The starting design was an antibody Fv set against the MBD domain of human methyl-CpG-binding domain protein 4. All structures and binding outcomes described here were predicted by computer, and none was measured.

Target sequence: ATAGTECRKSVPCGWERVVKQRLFGKTAGRFDVYFISPQGLKFRSKSSLANYLHKNGETSLKPEDFDFTVLSK

Starting design: VH: EVQLVQSGAEVKKPGESLKISCKGSGYTSSFSWTGWVRQMPGKGLEWMGLINMNNSRTEYSPSFQGQVTISADKSITTAYLQWSSLKASDTAMYYCARLYRDDGEFKFSWGQGTLVTVSS VL: DIVMTQTPLSSPVTLGQPASISCRSSQSLVGSDGINQLSWLQQRPGQPPRLLIYEASDRYSGVPDRFSGSGAGTDFTLKISRVEAEDVGVYYCMQSLETPFTFGGGTKVEIK

Folding the sequences together gives this model.
């Protein structure tokens, strides 16, 4: 998605939520969710994203604003 | 484990078209992808792209997007790699590899390779 | 694209001695479930590649236990505990965290 064109319910403005099928290994076929920041940084877990937001003094976003869940069942 | 058999070596001239194949034995499972890997003479390996054998969805590497076409025929468990206009720089060994599950086990099988020589 | 960097480029090894190959990625290879999406492949002279190790440390079916993988995140190692003549070839790390999959530049293992 192009940054700034549309904010989605589960995706903060300027961020992109990506869902990709894992293609390799024992868990091939399951889906991964990650977020891409406006600066192009990728975050594959809520904890890594939370650390990033904290370390960079970001107070307008919370880890809870990012939905890492996949409807697979 | 599925055995992948690739089409034979090719000697071509620049500008000619080419379609090479990668045929697997056995049926396609619900998770089955085929990838194409290029190895230029004396060089390492590089992924060109992948295709889902069940629905033909493709994932091209950026440097190969628009340069080749990857396709599949599920009914004969075969994937194809195709050039509309070969260049001398396309001279390489081309491998197919299949990523699939067999009774819940992940498998990664390789074809024997197809040597493509494009002489100017 | 995720860049994969291997060292050394060449590893001449005395028969029966260990070999160690390093691979570094430009980004973490940890998936959303904590699993490292890093594999090691072997290409013997004149042969197609074959999978040795996947998910950083899991040996593929039929691979001898003298091959082991370790590491996490961005730093990974392949070890051959006792190099045999049949281990001559080029070894590649490969990331499968995202498409396009990318390979390291390769490490040639040879008997000196």
């Amino acid at each position: 998605a192009t940054a700034g064109t549309e904010c989605r319910k589960s995706v903060p403005c300027g961020w992109e939520r990506v869902v990709k099928q894992r293609l390799f290994g024992k868990t091939a076929g399951r889906f991964d969710v990650y977020f891409i920041s406006p600066q192009g940084l990728k975050f594959r877990s809520k904890s890594s994203l939370a650390n990033y937001l904290h370390k960079n003094g970001e107070t307008s976003l919370k880890p809870e604003d990012f939905d890492f869940t996949v409807l697979s069942k | 484990e599925v055995q992948l058999v690739q089409s034979g070596a090719e000697v071509k001239k620049p500008g000619e078209s080419l379609k090479i194949s990668c045929k697997g034995s056995g049926y396609t499972s619900s998770f089955s992808w085929t990838g194409w890997v290029r190895q230029m003479p004396g060089k390492g390996l590089e992924w060109m792209g992948l295709i889902n054998m069940n629905n033909s969805r493709t994932e091209y590497s950026p440097s190969f997007q628009g340069q080749v076409t990857i396709s599949a025929d599920k009914s004969i468990t075969t994937a194809y790699l195709q050039w509309s206009s070969l260049k001398a720089s396309d001279t390489a060994m081309y491998y197919c590899a299949r990523l699939y599950r067999d009774d819940g086990e992940f498998k990664f099988s390789w074809g024997q390779g197809t040597l493509v020589t494009v002489s100017s | 694209d995720i860049v994969m960097t291997q060292t050394p480029l060449s590893s001449p090894v005395t028969l029966g001695q260990p070999a160690s190959i390093s691979c570094r990625s430009s980004q973490s290879l940890v998936g959303s479930d904590g699993i490292n999406q890093l594999s090691w492949l072997q290409q013997r002279p004149g042969q197609p590649p074959r999978l040795l190790i996947y998910e950083a440390s899991d040996r593929y079916s039929g691979v001898p236990d003298r091959f082991s993988g370790s590491g996490a995140g961005t730093d990974f190692t392949l070890k051959i505990s006792r190099v045999e003549a049949e281990d001559v070839g080029v070894y590649y790390c490969m990331q499968s965290l995202e498409t396009p999959f990318t390979f390291g530049g390769g490490t040639k293992v040879e008997i000196k």

Numbering runs sequentially along each chain, not by an antibody scheme. Binder residues carry VH or VL, and residues without a chain label are the target's.

The Fv sat around the target loop from Leu23 to Ala28, with side chains from both CDR3 loops gathered about Phe24. Acidic VL residues met the basic side chains nearby: VL Asp33 paired with Arg22 and Arg30, VL Asp58 with Lys26, and VL Glu98 with Lys42 and Arg44. Each round was built on and compared with the template, the best design up to that point.

Round one put methionine in place of VL Gln37, a CDR-L1 residue lying against target Arg22. The mutant showed enhanced predicted binding and became the template. Methionine kept the Arg22 contact and also reached Phe24, though that reach did not persist in later models. A flexible, nonpolar side chain may suit the hydrocarbon stem of the arginine.

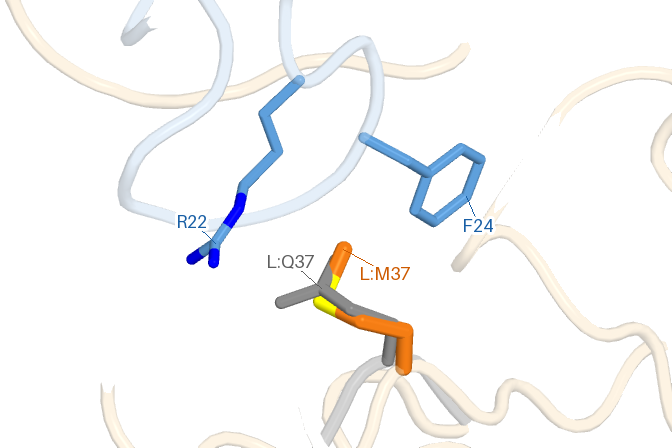
Methionine (orange) in place of VL Gln37 (gray), with target Arg22 and Phe24 (blue). Throughout, dashed lines are the polar contacts of just the one model drawn; the text counts only contacts that most of the models share.

Round two tried leucine in place of VH Arg101, which hydrogen-bonded from CDR-H3 to the backbone of Lys26 and Ala28, and isoleucine in place of VL Leu97, which rested against Arg44 from CDR-L3. The computed consequence was preserved binding, and the template stayed. Leucine only grazed Ala28, while isoleucine still met Arg44. The arginine's hydrogen bonds seemed dispensable, unless the replacements offset each other.

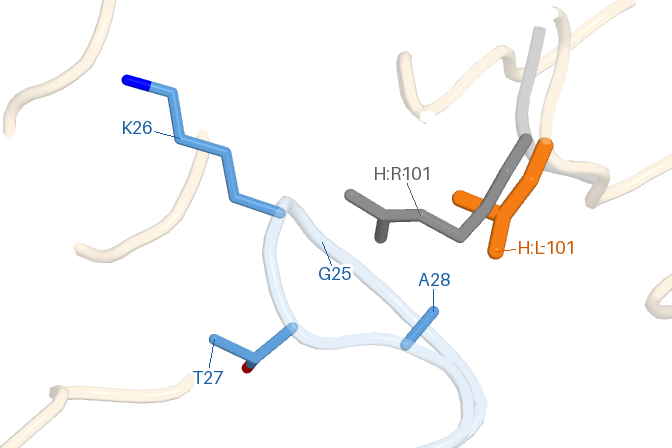
Leucine in place of VH Arg101, with target Gly25 through Ala28.

Round three combined phenylalanine in place of VH Leu99, a CDR-H3 contact of Phe24, with leucine in place of the backbone-bonding VH Arg101. Introducing the pair increased predicted affinity, and both entered the template. The ring touched Leu23 as well as Phe24, and the leucine settled against Lys26. Fuller nonpolar packing by the ring was a likely reason, although it was not tested alone.

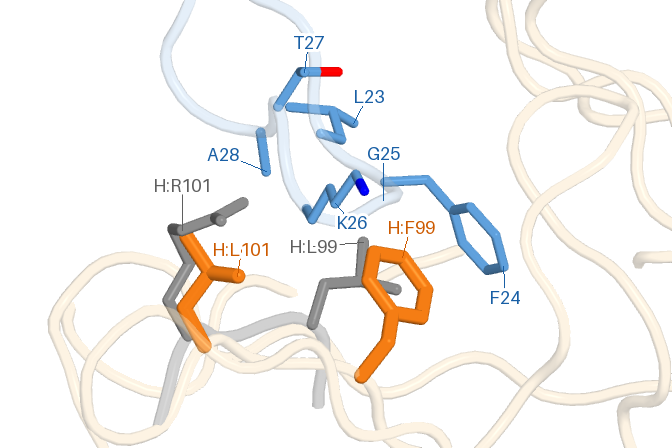
Phenylalanine in place of VH Leu99 and leucine in place of VH Arg101, with target Leu23 through Ala28.

Round four used leucine in place of VL Val30, which brushed Arg44, and glutamate in place of VL Asp58, the CDR-L2 partner of Lys26. With both present, the modelled hold on the target stayed about level, and neither was kept. Glutamate retained the salt bridge and leucine remained peripheral, so either acid apparently served Lys26.

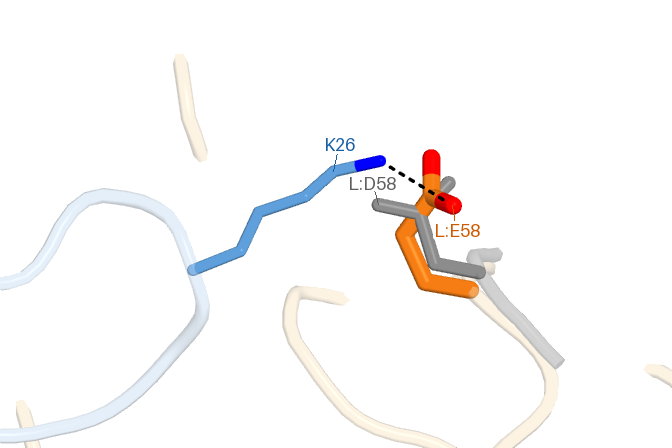
Glutamate in place of VL Asp58, with target Lys26.

Round five set tyrosine in place of VH Leu101, beside Lys26, and tryptophan in place of VL Phe101, which contacted Leu23 and Phe24 from CDR-L3. Predicted binding went down, and the template stood. Both rings kept those contacts, and tyrosine added a hydrogen bond to the Lys26 backbone, but VH Phe106 lost touch with Lys26. The added bulk may have disturbed the fit around the loop.

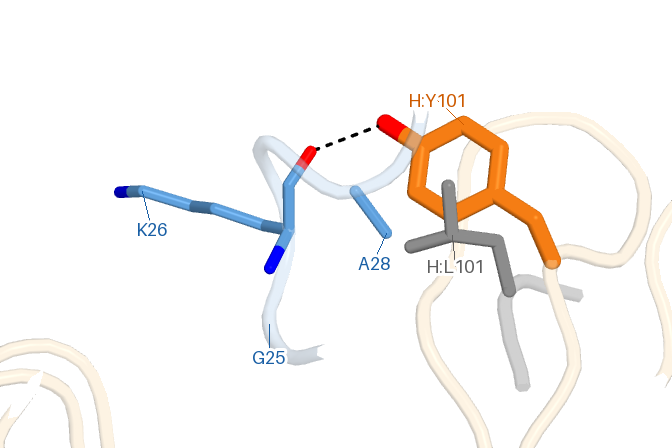
Tyrosine in place of VH Leu101, with target Gly25, Lys26 and Ala28.

Round six had leucine in place of VH Phe31, which lay against Gln21 and Gly29 from CDR-H1, and asparagine in place of VL Gly31, at the fringe of Arg22 and Asp32. Here the replacements kept computed binding steady and were not adopted. Both new residues made only glancing contacts, suggesting that the VH ring was not essential.

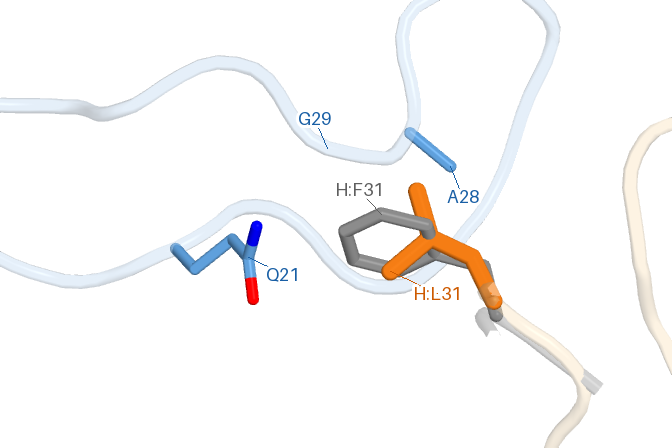
Leucine in place of VH Phe31, with target Gln21, Ala28 and Gly29.

Round seven changed two neighbours of Leu23 and Phe24, with glycine in place of VH Phe99 and tryptophan in place of VL Phe101. The mutant's predicted binding was diminished, and it was set aside. Tryptophan held both contacts, whereas glycine made no lasting one. An emptied space beside Phe24 was a plausible cause, though the tryptophan may have shared the blame.

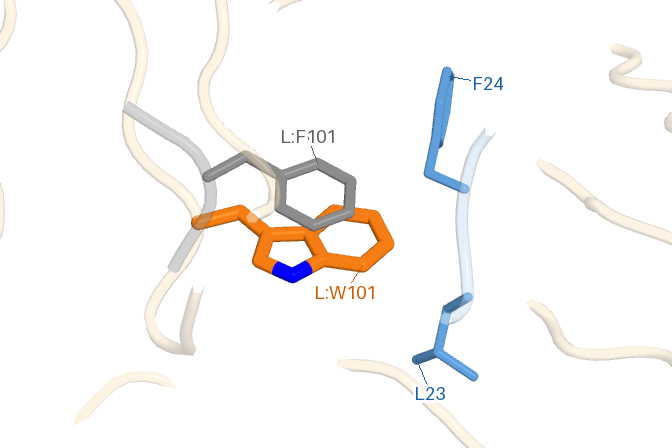
Tryptophan in place of VL Phe101, with target Leu23 and Phe24.

Round eight brought tryptophan in place of VL Met37, against Arg22, and leucine in place of VL Phe101, against Leu23 and Phe24. The predicted consequence was greatly weakened binding, so the template remained. Tryptophan still met Arg22, but leucine missed Phe24 and the Fv shifted on the target. Adding bulk at one site while removing it at another probably distorted the pocket.

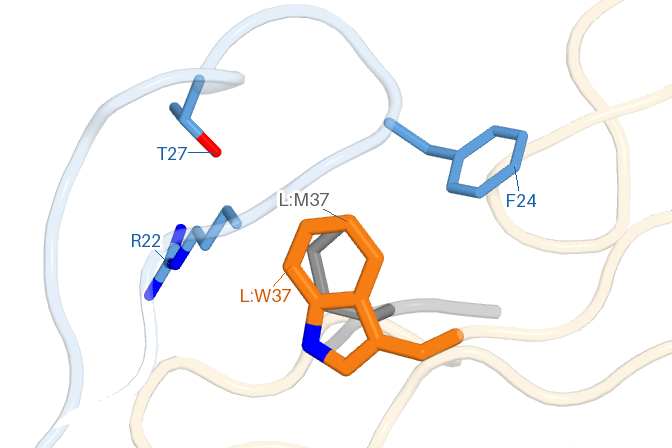
Tryptophan in place of VL Met37, with target Arg22, Phe24 and Thr27.

Round nine tested tyrosine in place of VH Phe99, which spanned Leu23 and Phe24, and threonine in place of VH Leu101, next to Lys26. Introducing them decreased modelled affinity, and both were dropped. Threonine stayed on Lys26 and hydrogen-bonded to the Gly25 backbone, but neither the tyrosine nor VL Phe101 now lay against Leu23. Hydroxyl groups may fit poorly in this largely nonpolar region.

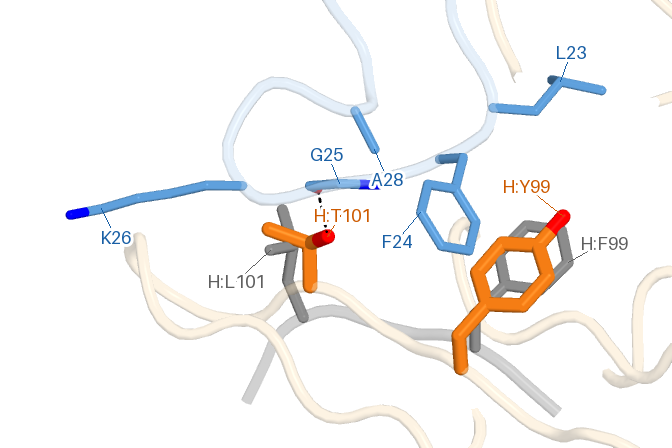
Tyrosine in place of VH Phe99 and threonine in place of VH Leu101, with target Leu23 through Lys26 and Ala28.

Round ten paired leucine in place of VL Val30, loosely near Arg44, with isoleucine in place of VL Leu97, directly against it. With both present, the predicted hold tightened slightly, and this became the template. Isoleucine kept its contact, leucine skimmed Arg44 and Ser45, and Arg44 exchanged a hydrogen bond with VL Gln27 for one with the VL Ser28 backbone. A small resettling around the arginine may explain the gain.

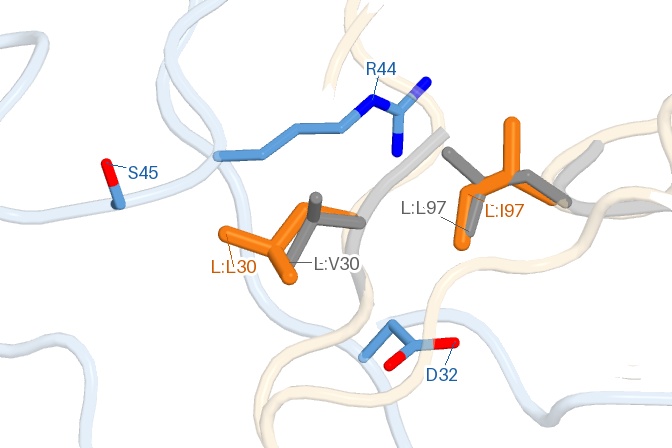
Leucine in place of VL Val30 and isoleucine in place of VL Leu97, with target Asp32, Arg44 and Ser45.

Round eleven put leucine in place of VH Phe99, the contact of Leu23 and Phe24, and glutamate in place of VL Ile35, which lightly met Arg22, Thr27 and Arg30 from CDR-L1. Computed binding went down sharply, and the template was retained. Leucine still reached both partners and glutamate formed a salt bridge with Lys26, but VH Leu101 and VH Phe106 lost that lysine. The new charge pair apparently could not make up for poorer packing.

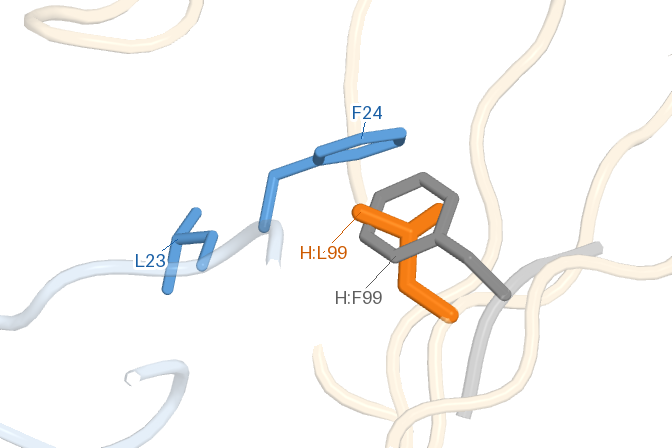
Leucine in place of VH Phe99, with target Leu23 and Phe24.

Round twelve addressed the same contacts with leucine in place of VH Phe99 and glutamine in place of VL Ile35. Here the pair lowered predicted binding and was not kept. Leucine met only Phe24, glutamine grazed Arg22, and the same VH contacts with Lys26 disappeared. The milder loss suggested that glutamate at VL position 35 had carried its own cost, perhaps from crowding another charge into an already acidic surface.

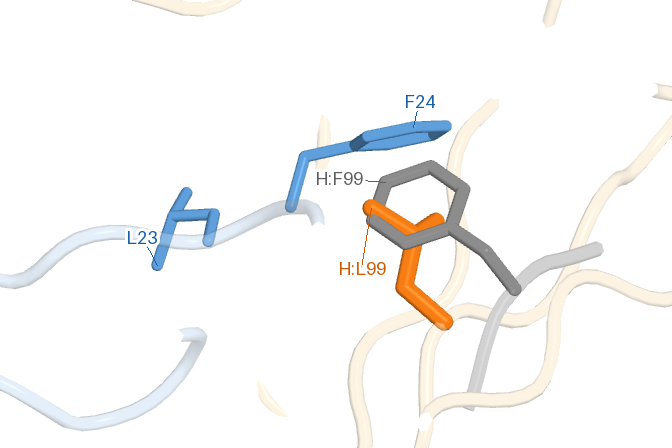
Target Leu23 and Phe24, shown with leucine in place of VH Phe99.

Round thirteen used glutamine in place of VL Met37, on Arg22, and leucine in place of VL Ile97, on Arg44. Modelled binding was diminished in this mutant, leaving the template as it was. Both contacts survived, but Arg44 switched from VL Ser28 back to VL Gln27. The result agreed with rounds one and ten without separating the two replacements.

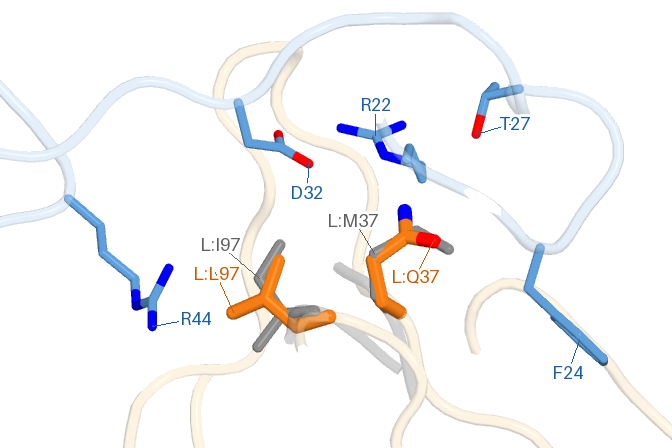
Glutamine in place of VL Met37 and leucine in place of VL Ile97, with target Arg22, Phe24, Thr27, Asp32 and Arg44.

Round fourteen tried aspartate in place of VL Gln27, at the edge of Lys42 and Arg44, and valine in place of VL Glu98, which formed salt bridges with both. The consequence was weakened predicted binding, and neither was carried forward. Aspartate paired with Arg44, while valine only brushed Tyr34 and Arg44. The relocated acid probably could not substitute for one that reached both basic residues.

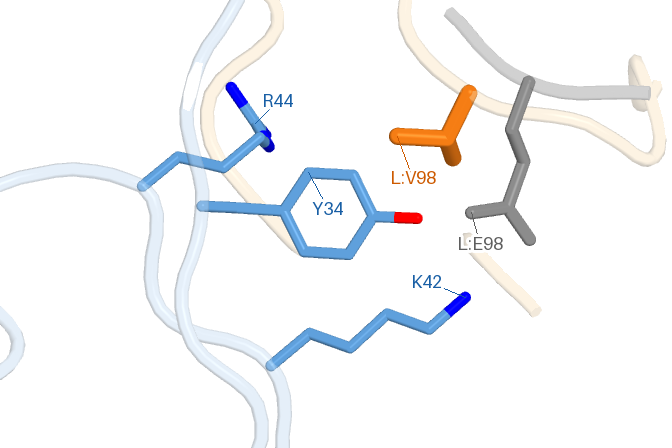
Valine in place of VL Glu98, with target Tyr34, Lys42 and Arg44.

Round fifteen had only valine in place of VL Leu30, a faint contact of Arg44 and Ser45. Introducing it left computed affinity essentially unchanged, and leucine stayed. Valine also skimmed Arg44. This hinted that round ten owed more to VL Ile97, though that gain was slight and the isoleucine had shown no benefit in round two's pairing.

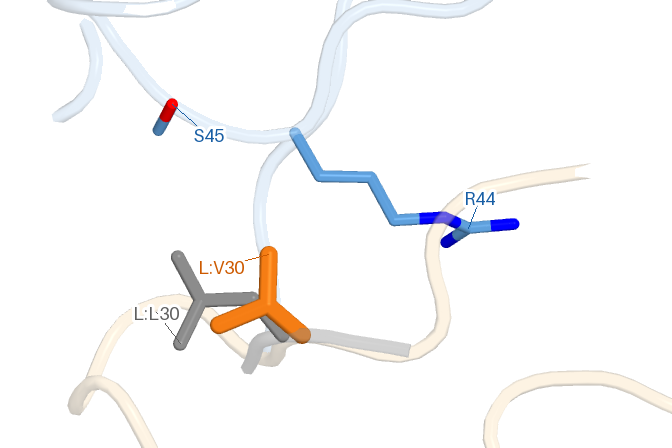
Valine in place of VL Leu30, with target Arg44 and Ser45.

Round sixteen set tyrosine in place of VL Leu30, near Arg44 and Ser45, and phenylalanine in place of VL Thr99, which scarcely reached Leu23. With both present, the predicted grip held, and the template did not change. Tyrosine grazed Arg44 and phenylalanine found no stable partner, so the rings seemed to add little useful surface.

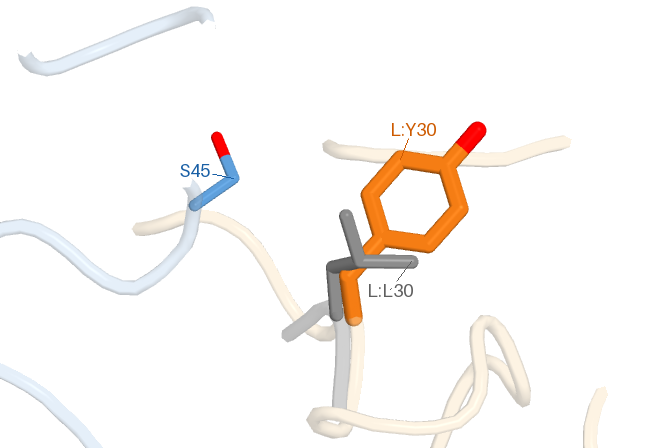
Tyrosine in place of VL Leu30, with target Ser45.

Round seventeen combined glutamate in place of VL Leu30, bordering Arg44 and Ser45, with glutamine in place of VL Met37, against Arg22. Modelled binding stayed put, as did the template. Glutamine kept its contact, and glutamate brushed Arg44 without a salt bridge. Since round one had favored methionine, general attraction between the acid and this basic surface may have compensated, but the contacts did not explain the result.

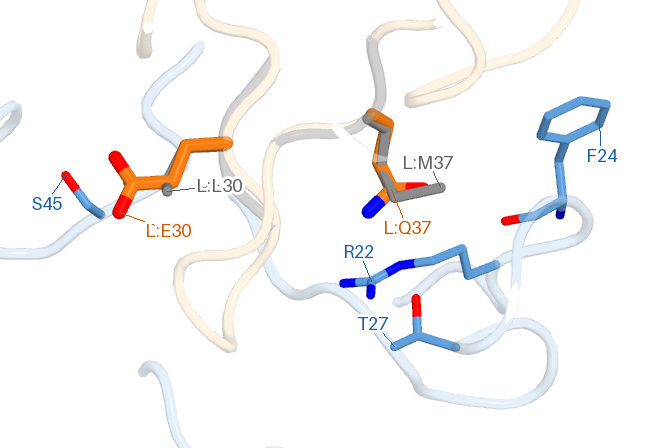
Glutamate in place of VL Leu30 and glutamine in place of VL Met37, with target Arg22, Phe24, Thr27 and Ser45.

Round eighteen put tyrosine in place of VH Phe108, a CDR-H3 neighbour of Phe24. Here the replacement kept predicted binding steady and was not adopted. The ring still lay against Phe24, and there was apparently room for the hydroxyl.

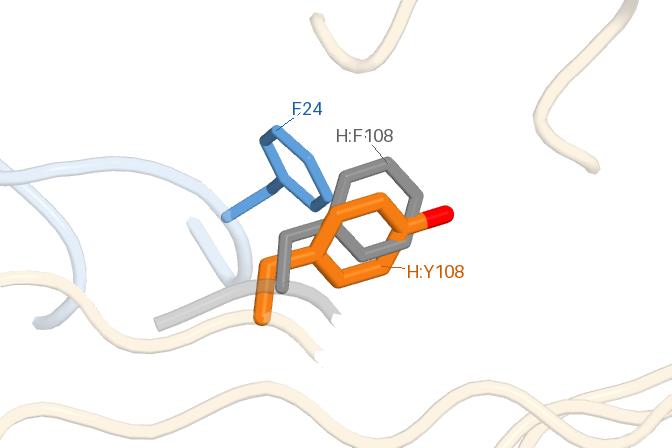
Tyrosine in place of VH Phe108, with target Phe24.

The best design overall was the template from round ten, carrying VH Phe99, VH Leu101, VL Leu30, VL Met37 and VL Ile97. Its predicted binding ranked far above that of the start, with moderate confidence in the modelled interface.

Final design: VH: EVQLVQSGAEVKKPGESLKISCKGSGYTSSFSWTGWVRQMPGKGLEWMGLINMNNSRTEYSPSFQGQVTISADKSITTAYLQWSSLKASDTAMYYCARFYLDDGEFKFSWGQGTLVTVSS VL: DIVMTQTPLSSPVTLGQPASISCRSSQSLLGSDGINMLSWLQQRPGQPPRLLIYEASDRYSGVPDRFSGSGAGTDFTLKISRVEAEDVGVYYCMQSIETPFTFGGGTKVEIK

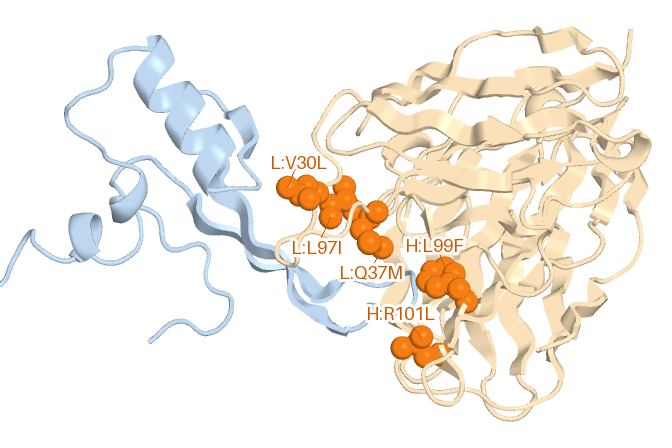
The whole final complex, with the target pale blue, the binder pale orange and the side chains that differ from the start as orange spheres.

The predictions favor a close nonpolar fit around target Leu23 and Phe24, with phenylalanine at VH 99 and VL 101, support from VH Phe106, and either phenylalanine or tyrosine at VH 108. Along the neighbouring basic side chains, they favor methionine at VL 37 by Arg22 and, more tentatively, leucine at VH 101 by Lys26 and isoleucine at VL 97 by Arg44. They also support keeping the existing acids: VL Glu98 for Lys42 and Arg44, either acid at VL 58 for Lys26, and VL Asp33, which was never varied, for Arg22 and Arg30. VL 30 and VH 31 appeared tolerant.

The changes to avoid, all judged from paired replacements, are a smaller residue or tyrosine at VH 99, tyrosine or threonine at VH 101, tryptophan or leucine at VL 101, tryptophan at VL 37, a polar and especially an acidic residue at VL 35, and loss of the acid at VL 98. An added hydrogen bond or salt bridge did not rescue predicted binding when the packing around the target loop was disturbed.